# Substitutions in a minibinder against a bacterial ribosome-associated protein

The starting design is a 76-residue minibinder that rests its second and fourth helices against a bacterial ribosome-associated protein. All structures and effects of substitutions described here are inferred by computation, not measured.

Target sequence: MVTYRITGGYIPLIQLLKALNWVEHGGEAQAAVSSGSVKCNGEVDYRKRLKVRPGDVVEFSGKQVRVIE

Starting binder: SIVEGAKRLYQRKGLEAKTGEEAYDALDEFADWFEERPSNPRAKEAARVIGELYKTRYRNDSIVADLAQDLLNNAQ

Predicted structure:
């Protein structure tokens, strides 16, 4: 499983998608989340500004990442 | 007005936040408020004021600055 290291204790869901290059820009990230295409810890999450924290797993388009600190 | 009240509240929260995460929470609340009225010209003007304040004040916090820039983009 791919990991992504953060240093500030959290990263908002849409910023994570952009940082991973899973989307090209913020508008695409917002659309992906609002359409139900993103899962956090196995469940669809519609909160585009959800704080993702170390230990959380995010999935989009068959790709997974675990956030670590 | 409701718009002027929201602008003043989130200006105050941005100035009084003790951490970047507190500023992020305040800006997130404002962004939710704006998204309920994204075509309102007064709300757009308020969003530009709030977005510029947070972008400037929290320019060294990339998480807050990115949200502030998104807000500014949506207020165009």

Helix 2 presents a row of acids to basic target loops: binder E21 pairs with K51 and R53, D25 with K51, D28 and D32 with R49, and E35 with K48 and R49. Binder Y24 lies against target Y10, P12 and K51 and hydrogen-bonds to the R49 backbone.

On helix 4, binder I63 covers target Y10, P12 and Q15, D66 engages Q15 and K18, and L67 leans on R49. Each mutant is made from, and compared with, the parent, meaning the best design so far.

## D28L+A31G

With D28L+A31G, predicted binding deteriorates sharply. Leucine still touches target R49 but cannot form aspartate's salt bridge, and binder Y24 and E35 lose their bonds to that residue too. Glycine may also loosen helix 2, so the blame cannot be assigned.

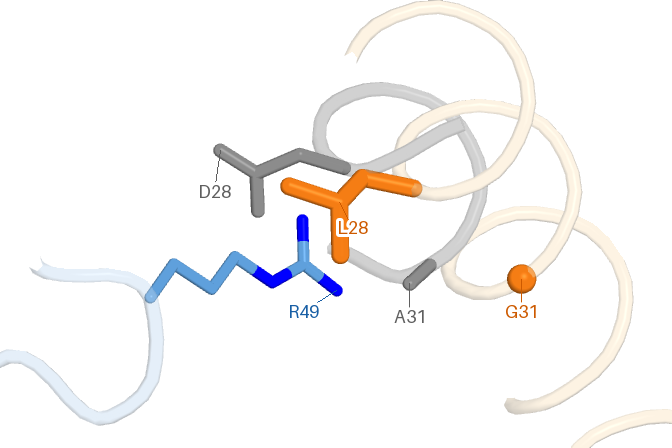
D28L+A31G beside target R49, with old side chains gray, new ones orange and target residues blue. Each close-up shows one of several predicted models, with close polar atoms joined by dashes; a bond that most other predictions lack is treated as absent in the text.

## D28E+E35Y

I'd call D28E+E35Y a predicted loser. The longer E28 touches target R49 without bridging to it, and tyrosine gives up the salt bridges to K48 and R49. Binder Y24 and L67 also let go of R49.

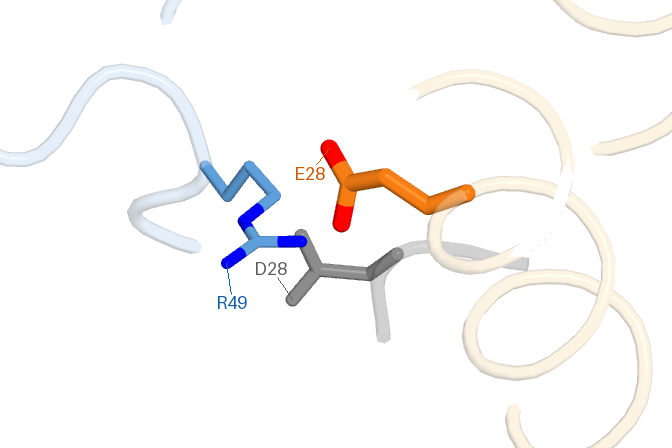
D28E with target R49.

## N74Y

N74Y is expected to weaken binding. Tyrosine hydrogen-bonds to target Q30, which asparagine only grazes, and binder I63 gains target I11. However, binder Y24 and L67 lose their R49 contacts, which suggests an unfavorable shift in seating.

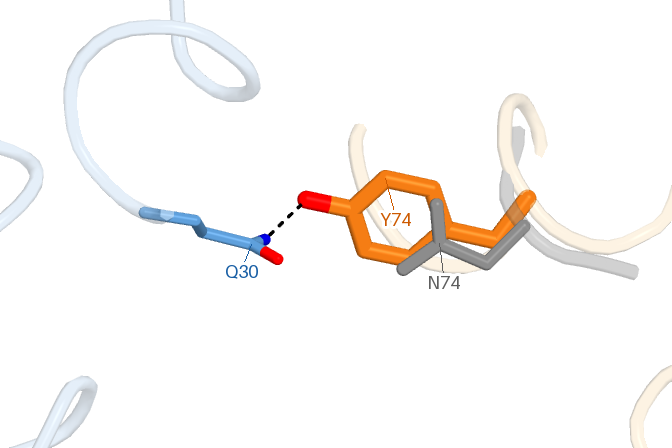
N74Y with target Q30.

## E35D+N74L

Under E35D+N74L, modelled affinity moves downward. The shorter acid reaches target K48 but not R49, and leucine finds no lasting partner. The hydrogen bonds from binder Y24 and D66 disappear as well, along with L67's packing.

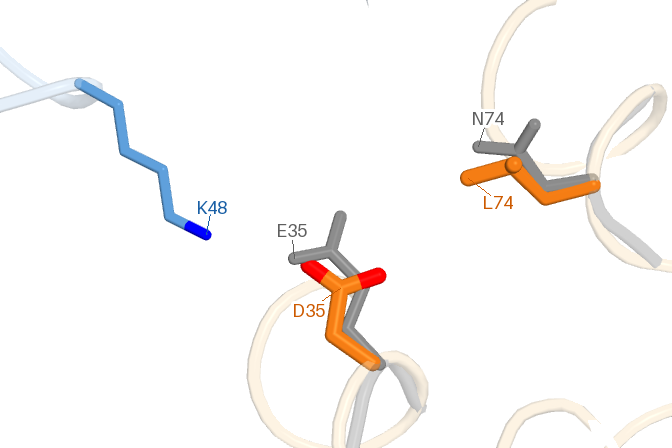
E35D+N74L with target K48, the old binder laid onto the new pose.

## E21D+N74V

For E21D+N74V, predicted binding falls steeply, and the binder cannot be placed reliably. In the parent, E21 packs against target Y10 and K51 and bridges K51 and R53. Shortening it could undo that network, though valine may contribute to the loss.

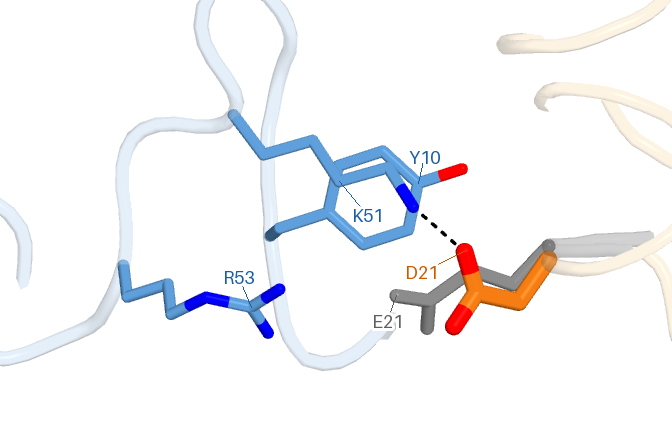
E21D with target Y10, K51 and R53.

## D66N

I'd call D66N a predicted winner, and it becomes the parent. Asparagine stays against target Q15 but gives up the hydrogen bond to it and the salt bridge to K18, while binder I63 stops packing against Q15. These lost contacts do not explain the gain.

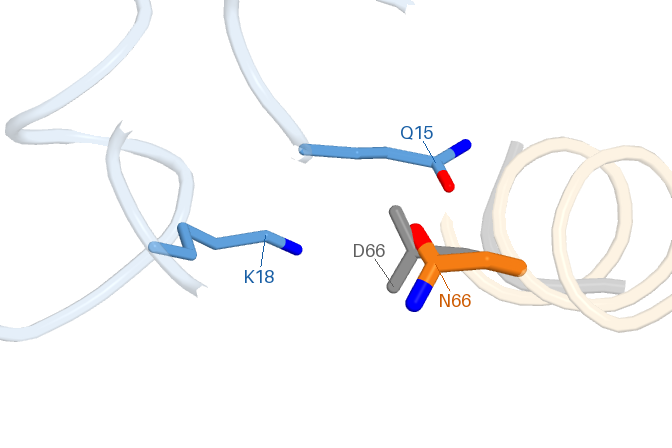
D66N with target Q15 and K18.

## G5E+S62P

G5E+S62P is expected to reduce affinity. Binder position 5 makes no lasting contact either way, and proline at 62 skims target Q15 just as serine does. The contacts offer no explanation, although proline might disturb the backbone of helix 4.

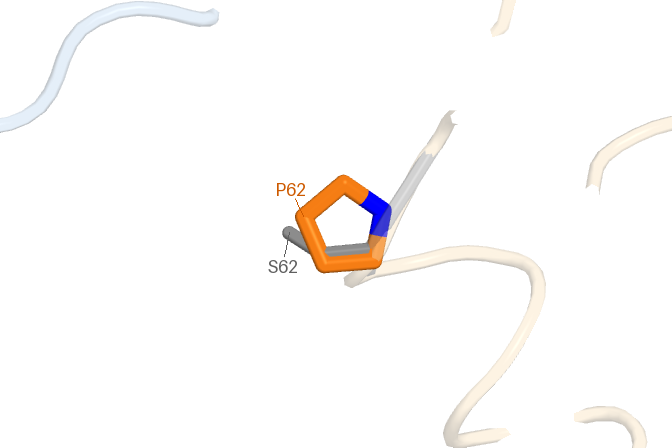
S62P, with no target residue near enough to draw.

## E35D

Under E35D alone, computed affinity drops. Aspartate keeps the salt bridges to both target K48 and R49, so the partners are unchanged. Perhaps the shorter side chain reaches them less comfortably in this parent.

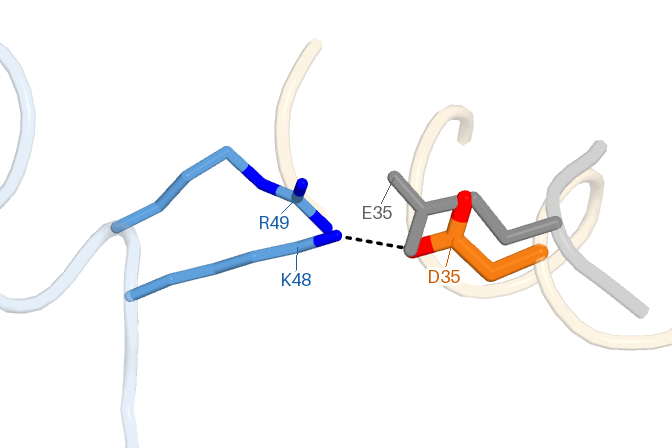
E35D with target K48 and R49.

## E35Q

Relative to the parent, predicted binding deteriorates badly with E35Q. Glutamine has glutamate's length without its charge, and it holds neither target K48 nor R49. Binder Y24 and L67 lose R49 too, suggesting that the acid helps seat the binder against this loop.

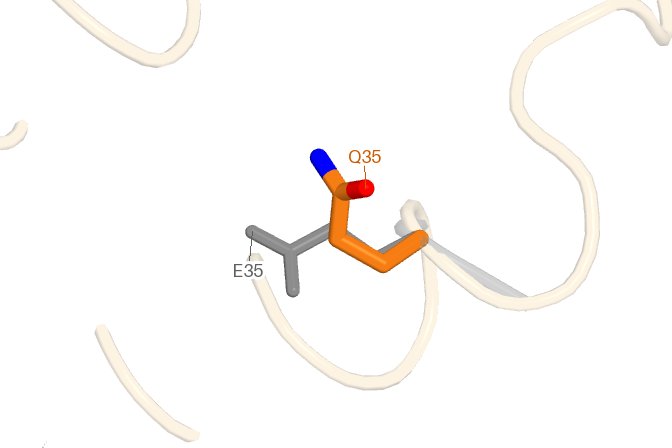
E35Q, the old binder laid onto the new pose, with no target residue near enough to draw.

## E35K

I'd call E35K a heavy loser in the prediction, which yields no dependable bound arrangement. Lysine puts a positive charge where glutamate pairs with target K48 and R49, so repulsion probably compounds the loss of the acid.

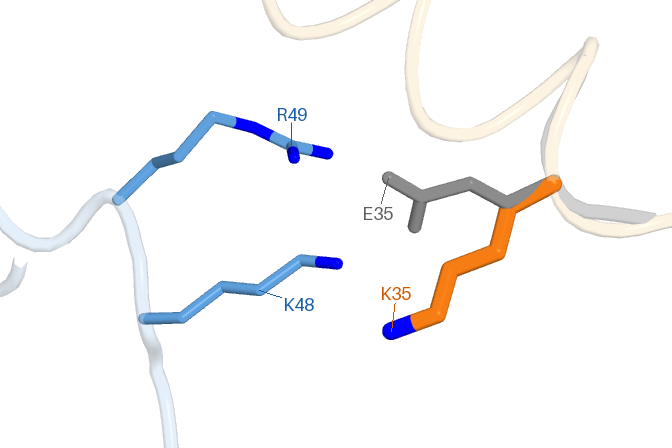
E35K laid onto the parent's pose, with target K48 and R49.

## V3L+N66S

V3L+N66S is expected to leave binding about as it is, and the parent stays. Binder position 3 has no persistent target contact. Serine at 66 only brushes target Q15 and K18, so asparagine's packing against Q15 appears dispensable.

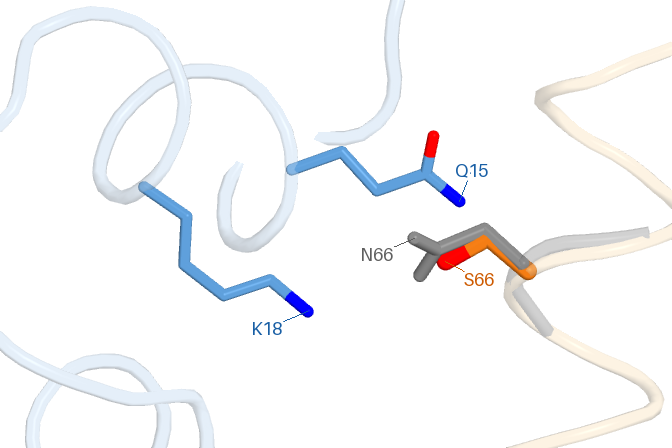
N66S with target Q15 and K18.

## D25E

Under D25E, modelled affinity moves far downward. Both acids form a salt bridge with target K51, so the contacts do not account for it. The extra methylene may fit poorly where binder E21 and Y24 also converge on that lysine.

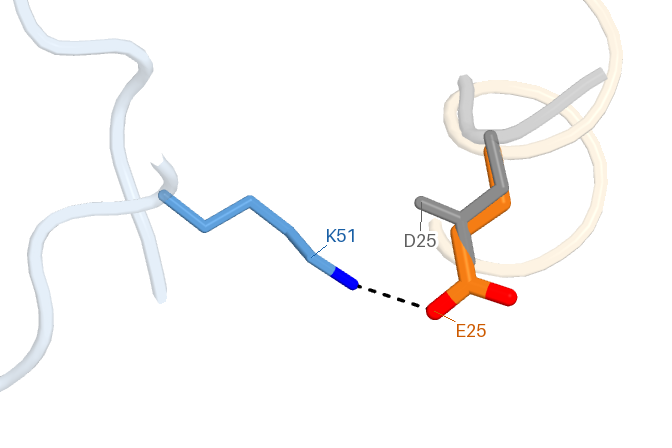
D25E with target K51.

## I63H+N66S

With I63H+N66S, predicted binding worsens greatly. Histidine touches target I11 and Q15 as well as Y10 and P12, but binder Y24 loses its hydrogen bond to R49, and S66 only skims Q15. Since N66S is tolerated alongside V3L, I suspect the polar ring suits this patch less well than isoleucine.

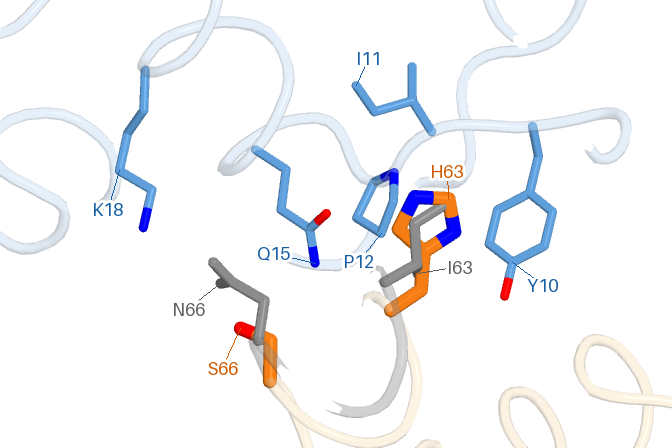
I63H+N66S with target Y10, I11, P12, Q15 and K18.

## E35W

I'd count E35W as a large predicted loss. Tryptophan abandons target K48 and R49 and merely grazes Q30. Binder I63 picks up target I11, but binder Y24 and L67 release R49, as they do with E35Q.

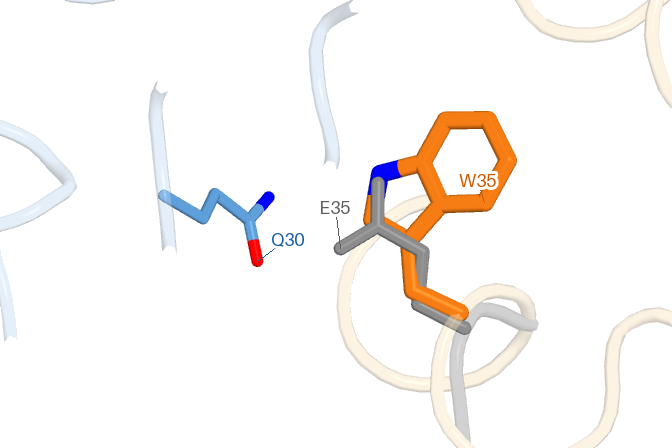
E35W with target Q30, the old binder laid onto the new pose.

## D25T+E35S

D25T+E35S is expected to weaken binding severely. Threonine trades the salt bridge to target K51 for a hydrogen bond, and serine holds neither K48 nor R49. Binder Y24 loses its K51 and R49 contacts, and L67 leaves R49. Either missing acid could contribute.

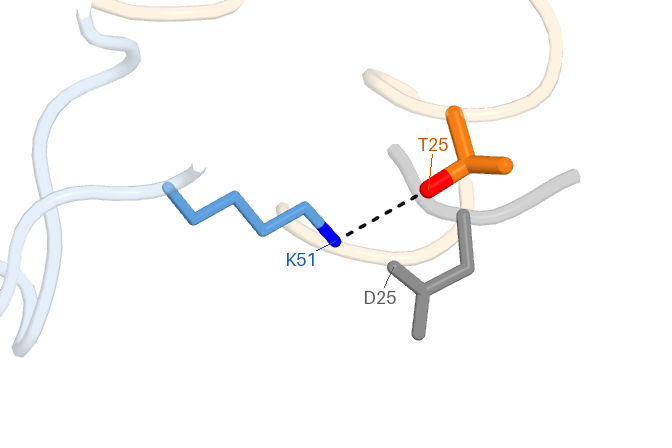
D25T with target K51.

## E35R+S62N

Under E35R+S62N, computed affinity plunges. Arginine leaves the like-charged target K48 and R49 for a glancing touch on Q30, and binder Y24, N66 and L67 all lose contacts. Position 62 remains marginal, making charge reversal the likelier cause.

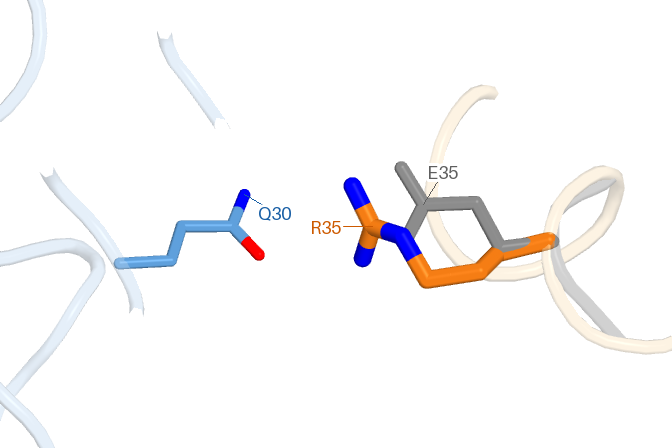
E35R with target Q30, the old binder laid onto the new pose.

## E35D+L67T

With E35D+L67T, predicted binding improves, and both substitutions join D66N in the parent. Aspartate retains both salt bridges. Threonine exchanges leucine's packing against target R49 for a hydrogen bond to Q15, while binder A31 settles against R49. Because E35D alone is unfavorable, the gain points to L67T, at least in this pairing.

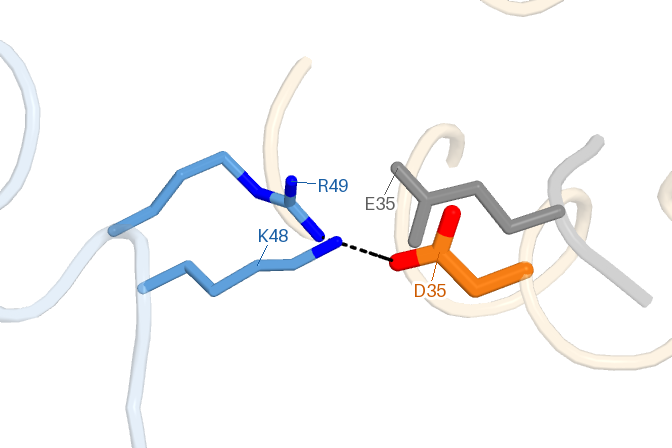
E35D with target K48 and R49.

## D28S

I'd call D28S a winner for predicted binding, and it is carried forward. Serine gives up the salt bridge to target R49 but still packs against it, so the contacts alone do not explain the gain. With binder D32 and D35 already pairing with that arginine, a third acid may be surplus.

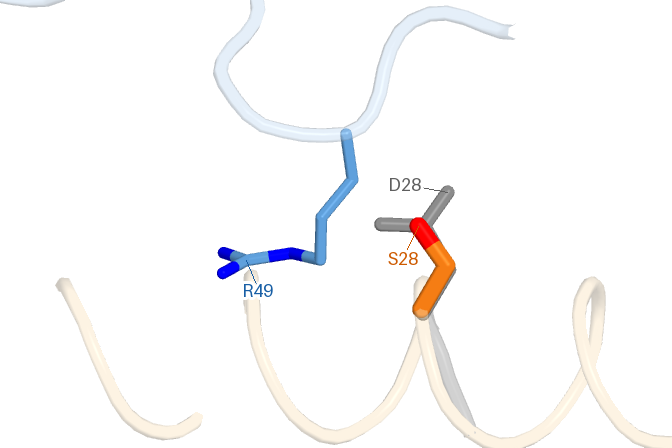
D28S with target R49.

## D28S+E35D+D66N+L67T

The best design of the series carries these four substitutions. It is predicted to bind far better than the start, and its interface is modelled with confidence. In that model, binder D70 also forms a salt bridge with target K18, and binder N74 hydrogen-bonds to target Q30.

Final binder: SIVEGAKRLYQRKGLEAKTGEEAYDALSEFADWFDERPSNPRAKEAARVIGELYKTRYRNDSIVANTAQDLLNNAQ

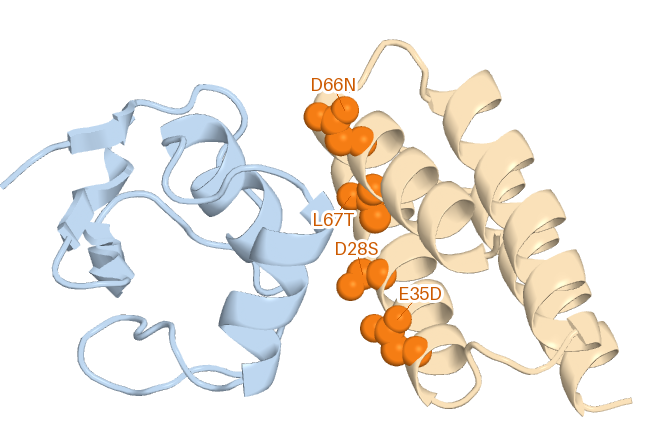
The final complex, target pale blue and binder pale orange, with side chains that differ from the start as orange spheres.

## What this target wants

The predictions favor an acidic helix 2 facing the target's basic loops: binder E21 for K51 and R53, D25 for K51, D32 for R49, and an acid at 35 for K48 and R49. Aspartate is preferred to glutamate at 25. At 35, glutamate does better alongside L67, while aspartate serves alongside T67. Position 28 favors a small, neutral serine.

Beside these charges, the favored designs keep aromatic Y24 and aliphatic I63 over target Y10 and P12, with Y24 bonded to the target's R49 backbone. On helix 4, they have a neutral polar residue at 66 and threonine at 67 to meet target Q15.

Above all, the predictions argue against neutral or positive side chains at binder position 35. They also disfavor tyrosine at 74 and probably histidine at 63, both of which add contacts while Y24 loses its hydrogen bond.